**User:** The target is the bacterial FAD assembly factor SdhE.

Target sequence: MANRSKLQWLCRRGSLELDIILSRYLERCYDEAPAAEQFLFEALLDLPDTELQRFFIGGQDPIDGGILKIVRTIRSLSAITS

Starting antibody Fv, numbered sequentially along each chain: VH: QVQLQESGPGLVKPSETLSLTCTVSGFSINDDRWHWVRQAPGKGLEWLGVIFNSTISEYNTPFTSRLTISVDTSKNQFSLKLSSVTAADTAVYYCARHDNDNNYHWGQGTLVTVSS VL: EIVLTQSPDFQSVTPKEKVTITCRASQSFFVPIHWYQQKPDQSPKLLIKHYSYRASGIPSRFSGSGSGTDFTLTINSLEAEDAATYYCQQTFSGIWTFGQGTKLEIK

Modelled complex:
Amino acid sequence: MANRSKLQWLCRRGSLELDIILSRYLERCYDEAPAAEQFLFEALLDLPDTELQRFFIGGQDPIDGGILKIVRTIRSLSAITS
Amino acid sequence: QVQLQESGPGLVKPSETLSLTCTVSGFSINDDRWHWVRQAPGKGLEWLGVIFNSTISEYNTPFTSRLTISVDTSKNQFSLKLSSVTAADTAVYYCARHDNDNNYHWGQGTLVTVSS
Amino acid sequence: EIVLTQSPDFQSVTPKEKVTITCRASQSFFVPIHWYQQKPDQSPKLLIKHYSYRASGIPSRFSGSGSGTDFTLTINSLEAEDAATYYCQQTFSGIWTFGQGTKLEIK
């Protein structure tokens, strides 16, 4: 399990929208997620802001199937909590 | 323009502490990730560690007991201290910036020789 | 812990040949691979980021590809100034990992 303070810092991106989307998953889902999903979230945080904006703001799907899985999970969190 | 410049003594005696400073211009030290990397003569690149948010650091496993990376925000600098040095710590030391878009900026490097 | 293994360690090459350098990750990762060139007495220079994107100012003869655990750097039509050591790099959770390097020399 990665350091919480480090993950909180890595969730800070170049836009308020990304900050909220990523931090919400970290706060609500990360600790209870399976280890494989935790790994995918950490991999997602290493992607550039331009890719994250495409996925969460632009609605585009990543080509990588593992990244797609975590992107869909995070998107569903926003739909559930509306 | 982003510029990173390493500075510090070029010669350090065995058992003493190696201390280097990276001065950053063009960006605030409070943003992004700030790394130290070294390269022994004729050898490959060796990542030492990273600091972000002034207090959050990660060190390469062999160095966890000897390495401290710190930030001085008022001077826009980050620093490396490596204690108990030996000849094996002789290397060119680089500082580097890593941003959220995977852009990287490297210093010129500074040679530190550990010798009596 | 991520380990990156490059192949070959060393290659003697003739100008205008196609050169391929491989980088294998010890585990399947979904994170970008970057490639660096380093000439003697110089800082590492970024060539390729995010698997295949050339950094600013990098000639088109350099290309990157791969996925999963296997990645390649290709130099199409090698030039004399391409004699250097090449490193792959991966980041994960703020930590950097470098391959051991591949040295290219001109015959």

**Assistant:** All structures and outcomes here are computed predictions, with no binding measurements behind them.

**User:** What happens with heavy phenylalanine 52 to valine, light serine 28 to isoleucine and light proline 32 to glycine?

**Assistant:** Heavy Phe52 rests against target Lys6 and Trp9, light Ser28 grazes target Phe39, and light Pro32 meets target Leu47. The variant ranks lower than the starting design, which remains the incumbent. Val52 keeps only Trp9, Ile28 stays peripheral, and Gly32 has no stable contact. Light Thr91 gains a hydrogen bond to target Asp46 as light Ser93 loses one. Smaller side chains at 52 and 32 may cover too little surface, though neither edit is isolated.

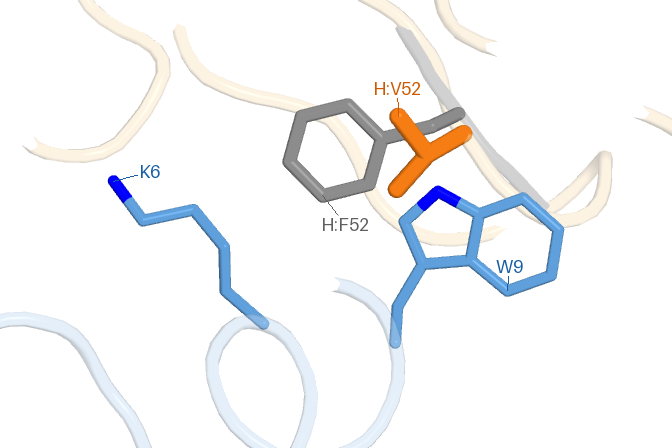
Heavy phenylalanine 52 to valine beside target Lys6 and Trp9, with the old side chain gray, the new one orange and target residues blue. Here and below, any dashes link polar atoms that lie close in one sampled model; the discussion ignores those that don't recur across predictions.

**User:** What about light valine 31 to lysine?

**Assistant:** Val31, in CDR-L1, touches target Ala43. The ranking is essentially unchanged, so valine stays. Lysine also reaches target Asp46, but forms no salt bridge, which may be why its charge brings no advantage.

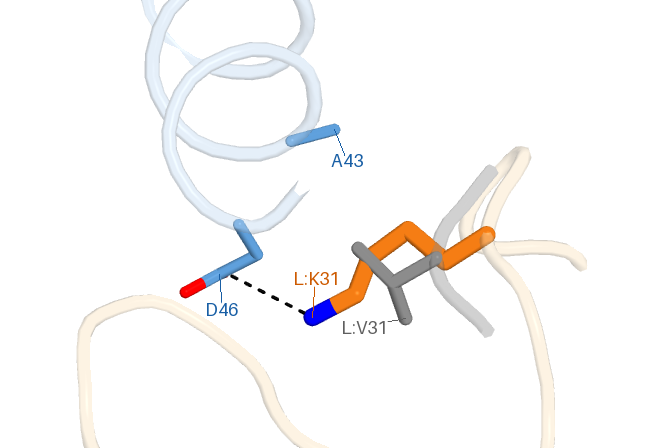
Light valine 31 to lysine, with target Ala43 and Asp46.

**User:** And heavy asparagine 53 to isoleucine?

**Assistant:** Asn53, in CDR-H2, lies against target Trp9. This variant ranks about level with the incumbent and is not kept. Isoleucine meets the same ring, so extra hydrophobicity here seems to add little.

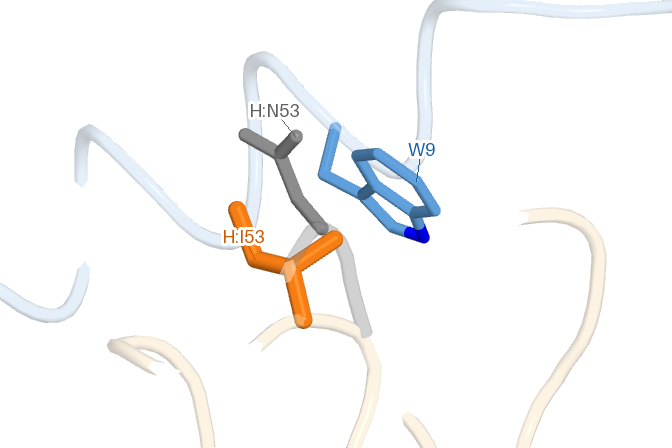
Heavy asparagine 53 to isoleucine, with target Trp9.

**User:** How does heavy asparagine 102 to glycine fare?

**Assistant:** Asn102, in CDR-H3, only brushes target Asp46 and Pro48. The variant ranks lower and is dropped. Glycine still skims Pro48, and the light Gly94 backbone gains a hydrogen bond to Asp46. However, heavy Asp101 loses its bond to the target Asp49 backbone, and light Phe30 leaves target Phe39. Glycine's flexibility may act indirectly, by rearranging other contacts.

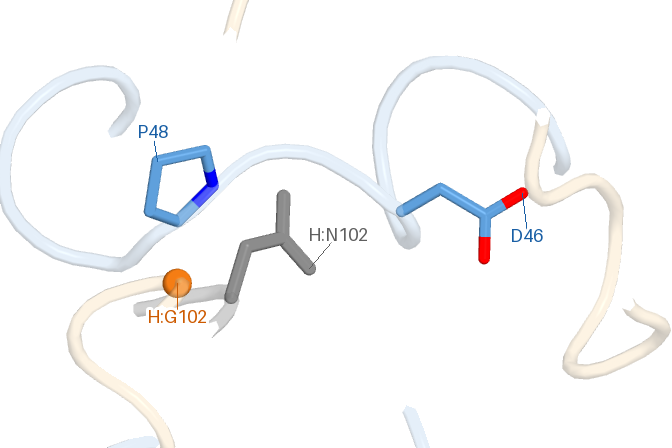
Heavy asparagine 102 to glycine, with target Asp46 and Pro48.

**User:** What of heavy phenylalanine 52 to proline, light phenylalanine 30 to glycine and light serine 93 to aspartate?

**Assistant:** Heavy Phe52 contacts target Lys6 and Trp9, while light Phe30 covers target Phe39, Leu40 and Gly66. Light Ser93, in CDR-L3, hydrogen-bonds to target Lys6, Glu42 and Asp46. The combination ranks far lower, and the incumbent holds. No reliable binding arrangement emerges. Removing aromatic rings and placing a negative charge near target acids could both contribute.

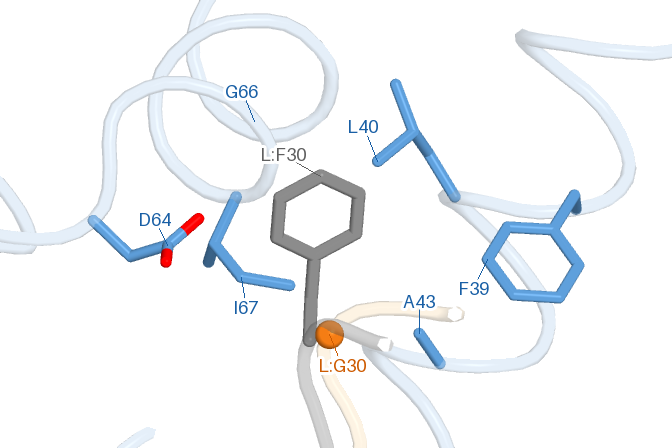
Light phenylalanine 30 to glycine, overlaid on the incumbent's pose, with target Phe39, Leu40, Ala43 and Gly66.

**User:** And heavy aspartate 32 to glycine, light phenylalanine 29 to tyrosine and light phenylalanine 92 to histidine?

**Assistant:** Heavy Asp32 grazes target Trp9, light Phe29 leans on target Phe39, and light Phe92 spans target Phe39, Glu42 and Ala43. This variant ranks higher and becomes the incumbent. Gly32 and Tyr29 touch their respective partners only lightly, while His92 sits against Glu42 and hydrogen-bonds to target Asp46. Light Pro32 also reaches Asp46, although heavy Asn100 loses a backbone bond with target Asp49. A polar ring may suit this acidic helix face better, but the credit cannot be divided among the edits.

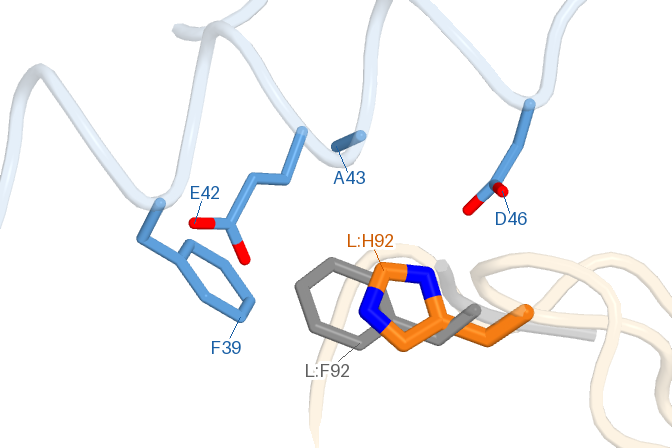
Light phenylalanine 92 to histidine, with target Phe39, Glu42, Ala43 and Asp46.

**User:** What comes of heavy isoleucine 56 to alanine, heavy glutamate 58 to arginine and light serine 93 to glutamine?

**Assistant:** These residues converge on target Lys6: heavy Ile56 touches it and neighbouring Ser5, heavy Glu58 forms a salt bridge with it, and light Ser93 hydrogen-bonds to it. Ranking far lower, the variant is discarded. Its placement on the target is uncertain. The edits plausibly dismantle the lysine's binding site, with arginine putting a like charge beside it.

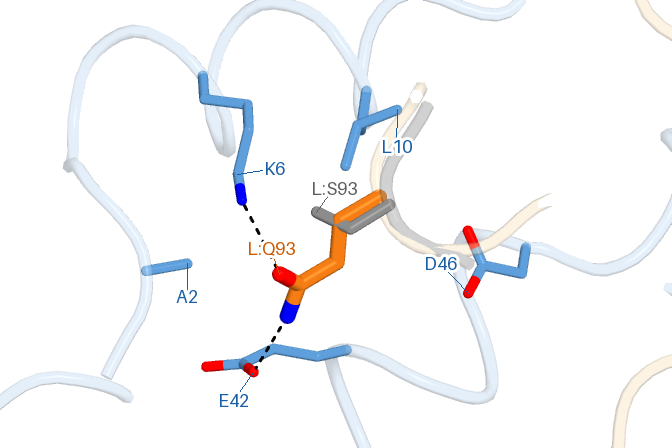
Light serine 93 to glutamine, with target Lys6, Glu42 and Asp46.

**User:** What does heavy glutamate 58 to tyrosine do alone?

**Assistant:** Glu58, in CDR-H2, lies along target Lys6 and pairs with its charge. The result ranks far lower, so glutamate stays. Tyrosine still touches Lys6, but the salt bridge is gone. New contacts from heavy Phe52 to target Leu10 and heavy Asn53 to target Trp9 do not compensate, suggesting that the charge pairing is what matters.

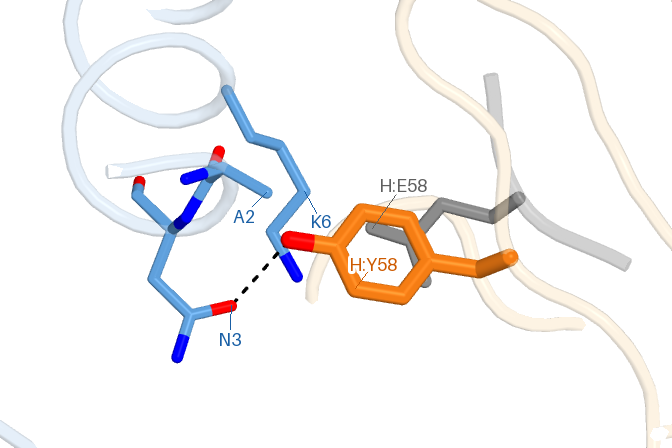
Heavy glutamate 58 to tyrosine, with target Ala2, Asn3 and Lys6.

**User:** How about heavy arginine 33 to valine, heavy asparagine 53 to methionine and light serine 93 to tyrosine?

**Assistant:** Heavy Arg33 sits near the like charge of target Arg13, heavy Asn53 skims target Trp9, and light Ser93 bonds to target Lys6 and Asp46. This set ranks far lower and is not adopted. The prediction settles on no dependable pose. Tyrosine may be too bulky for the serine's niche, though the heavy edits could also be responsible.

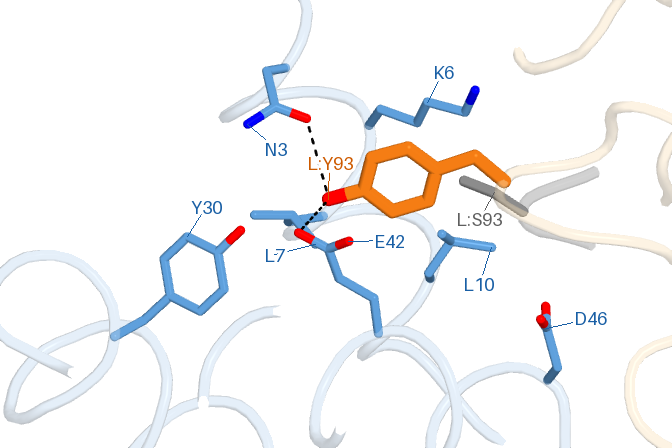
Light serine 93 to tyrosine, with target Lys6, Leu10, Glu42 and Asp46.

**User:** And heavy asparagine 102 to glycine, on the present incumbent?

**Assistant:** Asn102 again makes only glancing contact with target Asp46 and Pro48. This time the variant ranks higher and takes over as incumbent. Glycine itself just brushes Pro48, but heavy Arg33 gains a salt bridge to Asp46 and joins heavy Phe52 against target Leu10. Heavy Asp101 again loses its bond to target Asp49, and light Phe30 leaves target Phe39 and Leu40. The new salt bridge may outweigh those losses. The same edit can thus have opposite effects in different backgrounds.

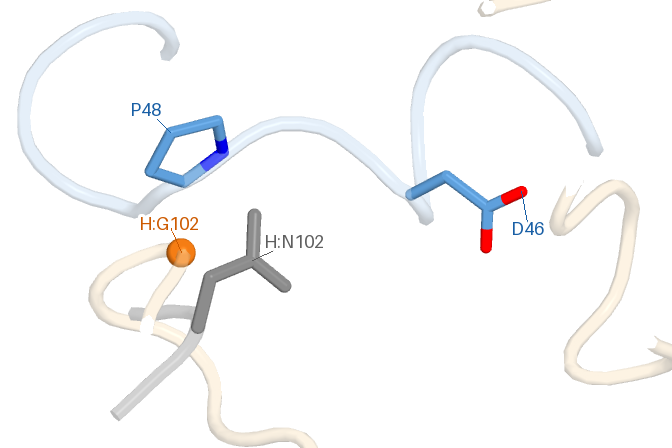
Heavy asparagine 102 to glycine, beside target Asp46 and Pro48.

**User:** What follows from heavy arginine 33 to proline?

**Assistant:** Arg33, in CDR-H1, now touches target Leu10, bonds to the target Leu45 backbone and pairs with target Asp46, while still near target Arg13. With proline the design ranks lower, so arginine is retained. Pro33 meets target Trp9, the pose shifts, and heavy Asn100 loses its bond to the target Arg12 backbone. Arginine's polar contacts appear to be worth any nearby repulsion, though proline may also distort the loop.

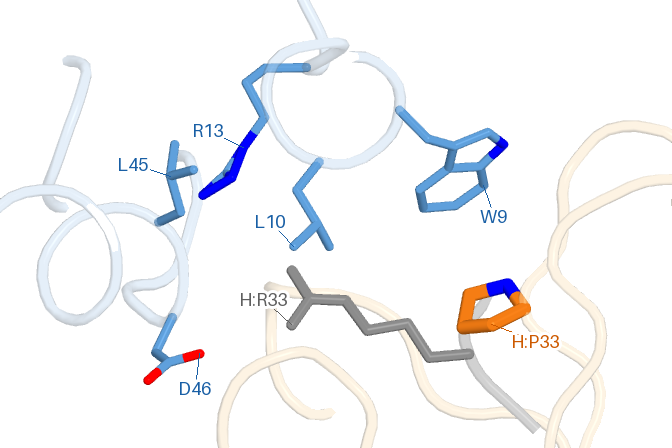
Heavy arginine 33 to proline, with target Trp9, Leu10, Arg13, Leu45 and Asp46.

**User:** What about heavy phenylalanine 52 to leucine, heavy glutamate 58 to glutamine and heavy asparagine 100 to tyrosine?

**Assistant:** Phe52 covers target Lys6, Trp9 and Leu10, and Glu58 pairs with that lysine. Asn100 touches target Arg13 and bonds to the target backbone at Arg12 and Asp49. The variant ranks far lower, leaving the incumbent in place. Its contacts cannot be assigned reliably. Losing the charge at 58 fits the earlier tyrosine result there, but the other edits may add to the cost.

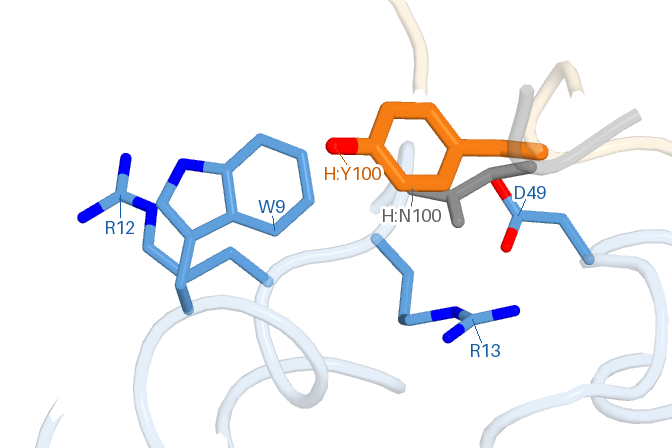
Heavy asparagine 100 to tyrosine, with target Trp9, Arg12, Arg13 and Asp49.

**User:** And light tyrosine 29 to phenylalanine, light tyrosine 51 to tryptophan and light serine 93 to glutamate?

**Assistant:** Tyr29 rests on target Ala36 and Phe39, Tyr51 grazes target Asp64, and Ser93 hydrogen-bonds to target Lys6. Together the edits rank far lower, and none is kept. No convincing pose is found. Glutamate could in principle pair with Lys6, but it may crowd the site or repel target Glu42 and Asp46. Its share of the effect is unknown.

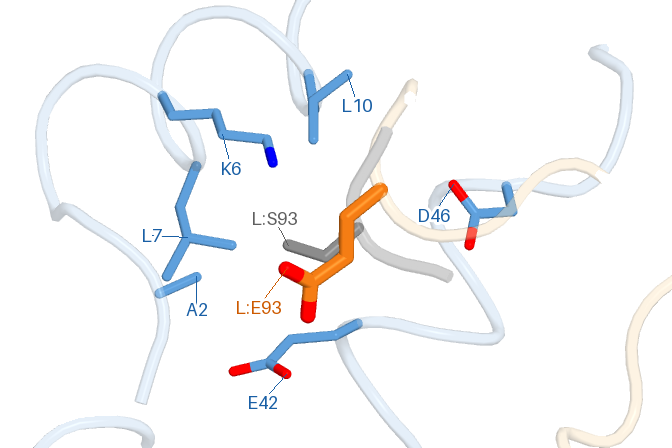
Light serine 93 to glutamate, with target Lys6, Glu42 and Asp46.

**User:** How does light phenylalanine 30 to tyrosine compare?

**Assistant:** Phe30, in CDR-L1, now nestles against target Ala43, Asp64 and Ile67. The ranking hardly moves, and the incumbent stands. Tyrosine keeps the same partners, suggesting that the ring does the work and the hydroxyl is merely tolerated.

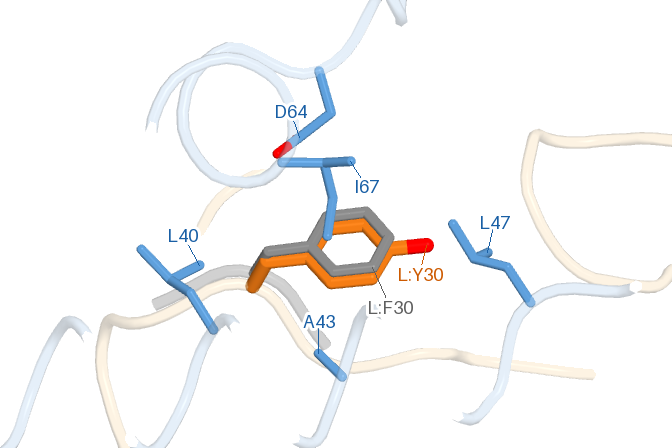
Light phenylalanine 30 to tyrosine, with target Ala43, Asp64 and Ile67.

**User:** And light threonine 91 to isoleucine?

**Assistant:** Thr91, in CDR-L3, hydrogen-bonds to target Asp46. The two designs rank about equally, so threonine remains. Isoleucine touches Asp46 without that bond, while the light Gly94 backbone supplies one and light Tyr51 bonds to target Asp64. These gains may offset both the missing hydroxyl and lost light-chain contacts at target Ala36, Phe39 and Ile67.

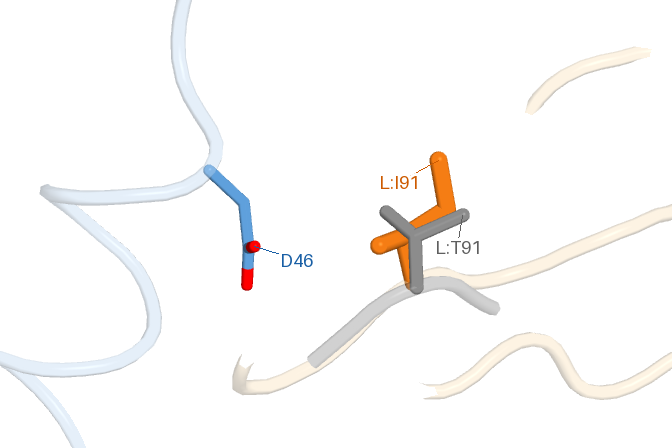
Light threonine 91 to isoleucine, with target Asp46.

**User:** Which design is best overall?

**Assistant:** The incumbent carries heavy aspartate 32 to glycine, heavy asparagine 102 to glycine, light phenylalanine 29 to tyrosine and light phenylalanine 92 to histidine. It ranks far higher than the start, with a confidently predicted interface.

Its sequence: VH: QVQLQESGPGLVKPSETLSLTCTVSGFSINDGRWHWVRQAPGKGLEWLGVIFNSTISEYNTPFTSRLTISVDTSKNQFSLKLSSVTAADTAVYYCARHDNDGNYHWGQGTLVTVSS VL: EIVLTQSPDFQSVTPKEKVTITCRASQSYFVPIHWYQQKPDQSPKLLIKHYSYRASGIPSRFSGSGSGTDFTLTINSLEAEDAATYYCQQTHSGIWTFGQGTKLEIK

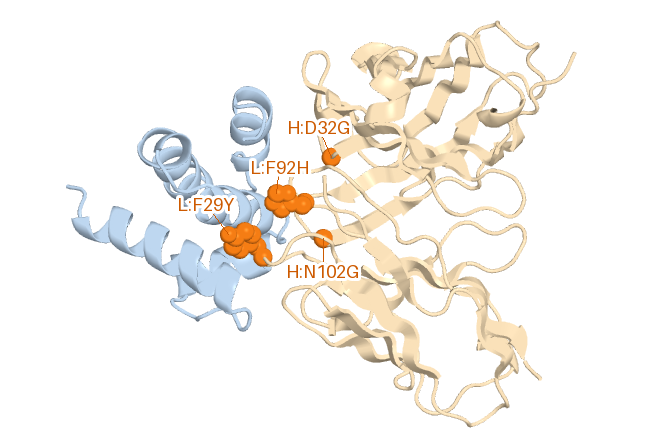
The whole final complex, with the target pale blue, the binder pale orange and side chains that differ from the start as orange spheres.

**User:** What does this target want from a binder?

**Assistant:** The predictions favor complementary charges: glutamate at heavy 58 for target Lys6, and arginine at heavy 33 for target Asp46. Single edits support both. Less directly, they favor a small polar serine at light 93, an aromatic ring at heavy 52 over target Lys6, Trp9 and Leu10, and histidine at light 92 beside target Glu42. Heavy Asn100 adds bonds to the target backbone. Glycine at heavy 102 helps alongside the other retained edits, but hurts in the starting design.

Light 30 accepts phenylalanine or tyrosine, and the single edits at light 31, light 91 and heavy 53 change little. Avoid removing the salt bridges, and be wary of shrinking the interface aromatics or putting bulk or negative charge at light 93, although that evidence comes only from combined edits.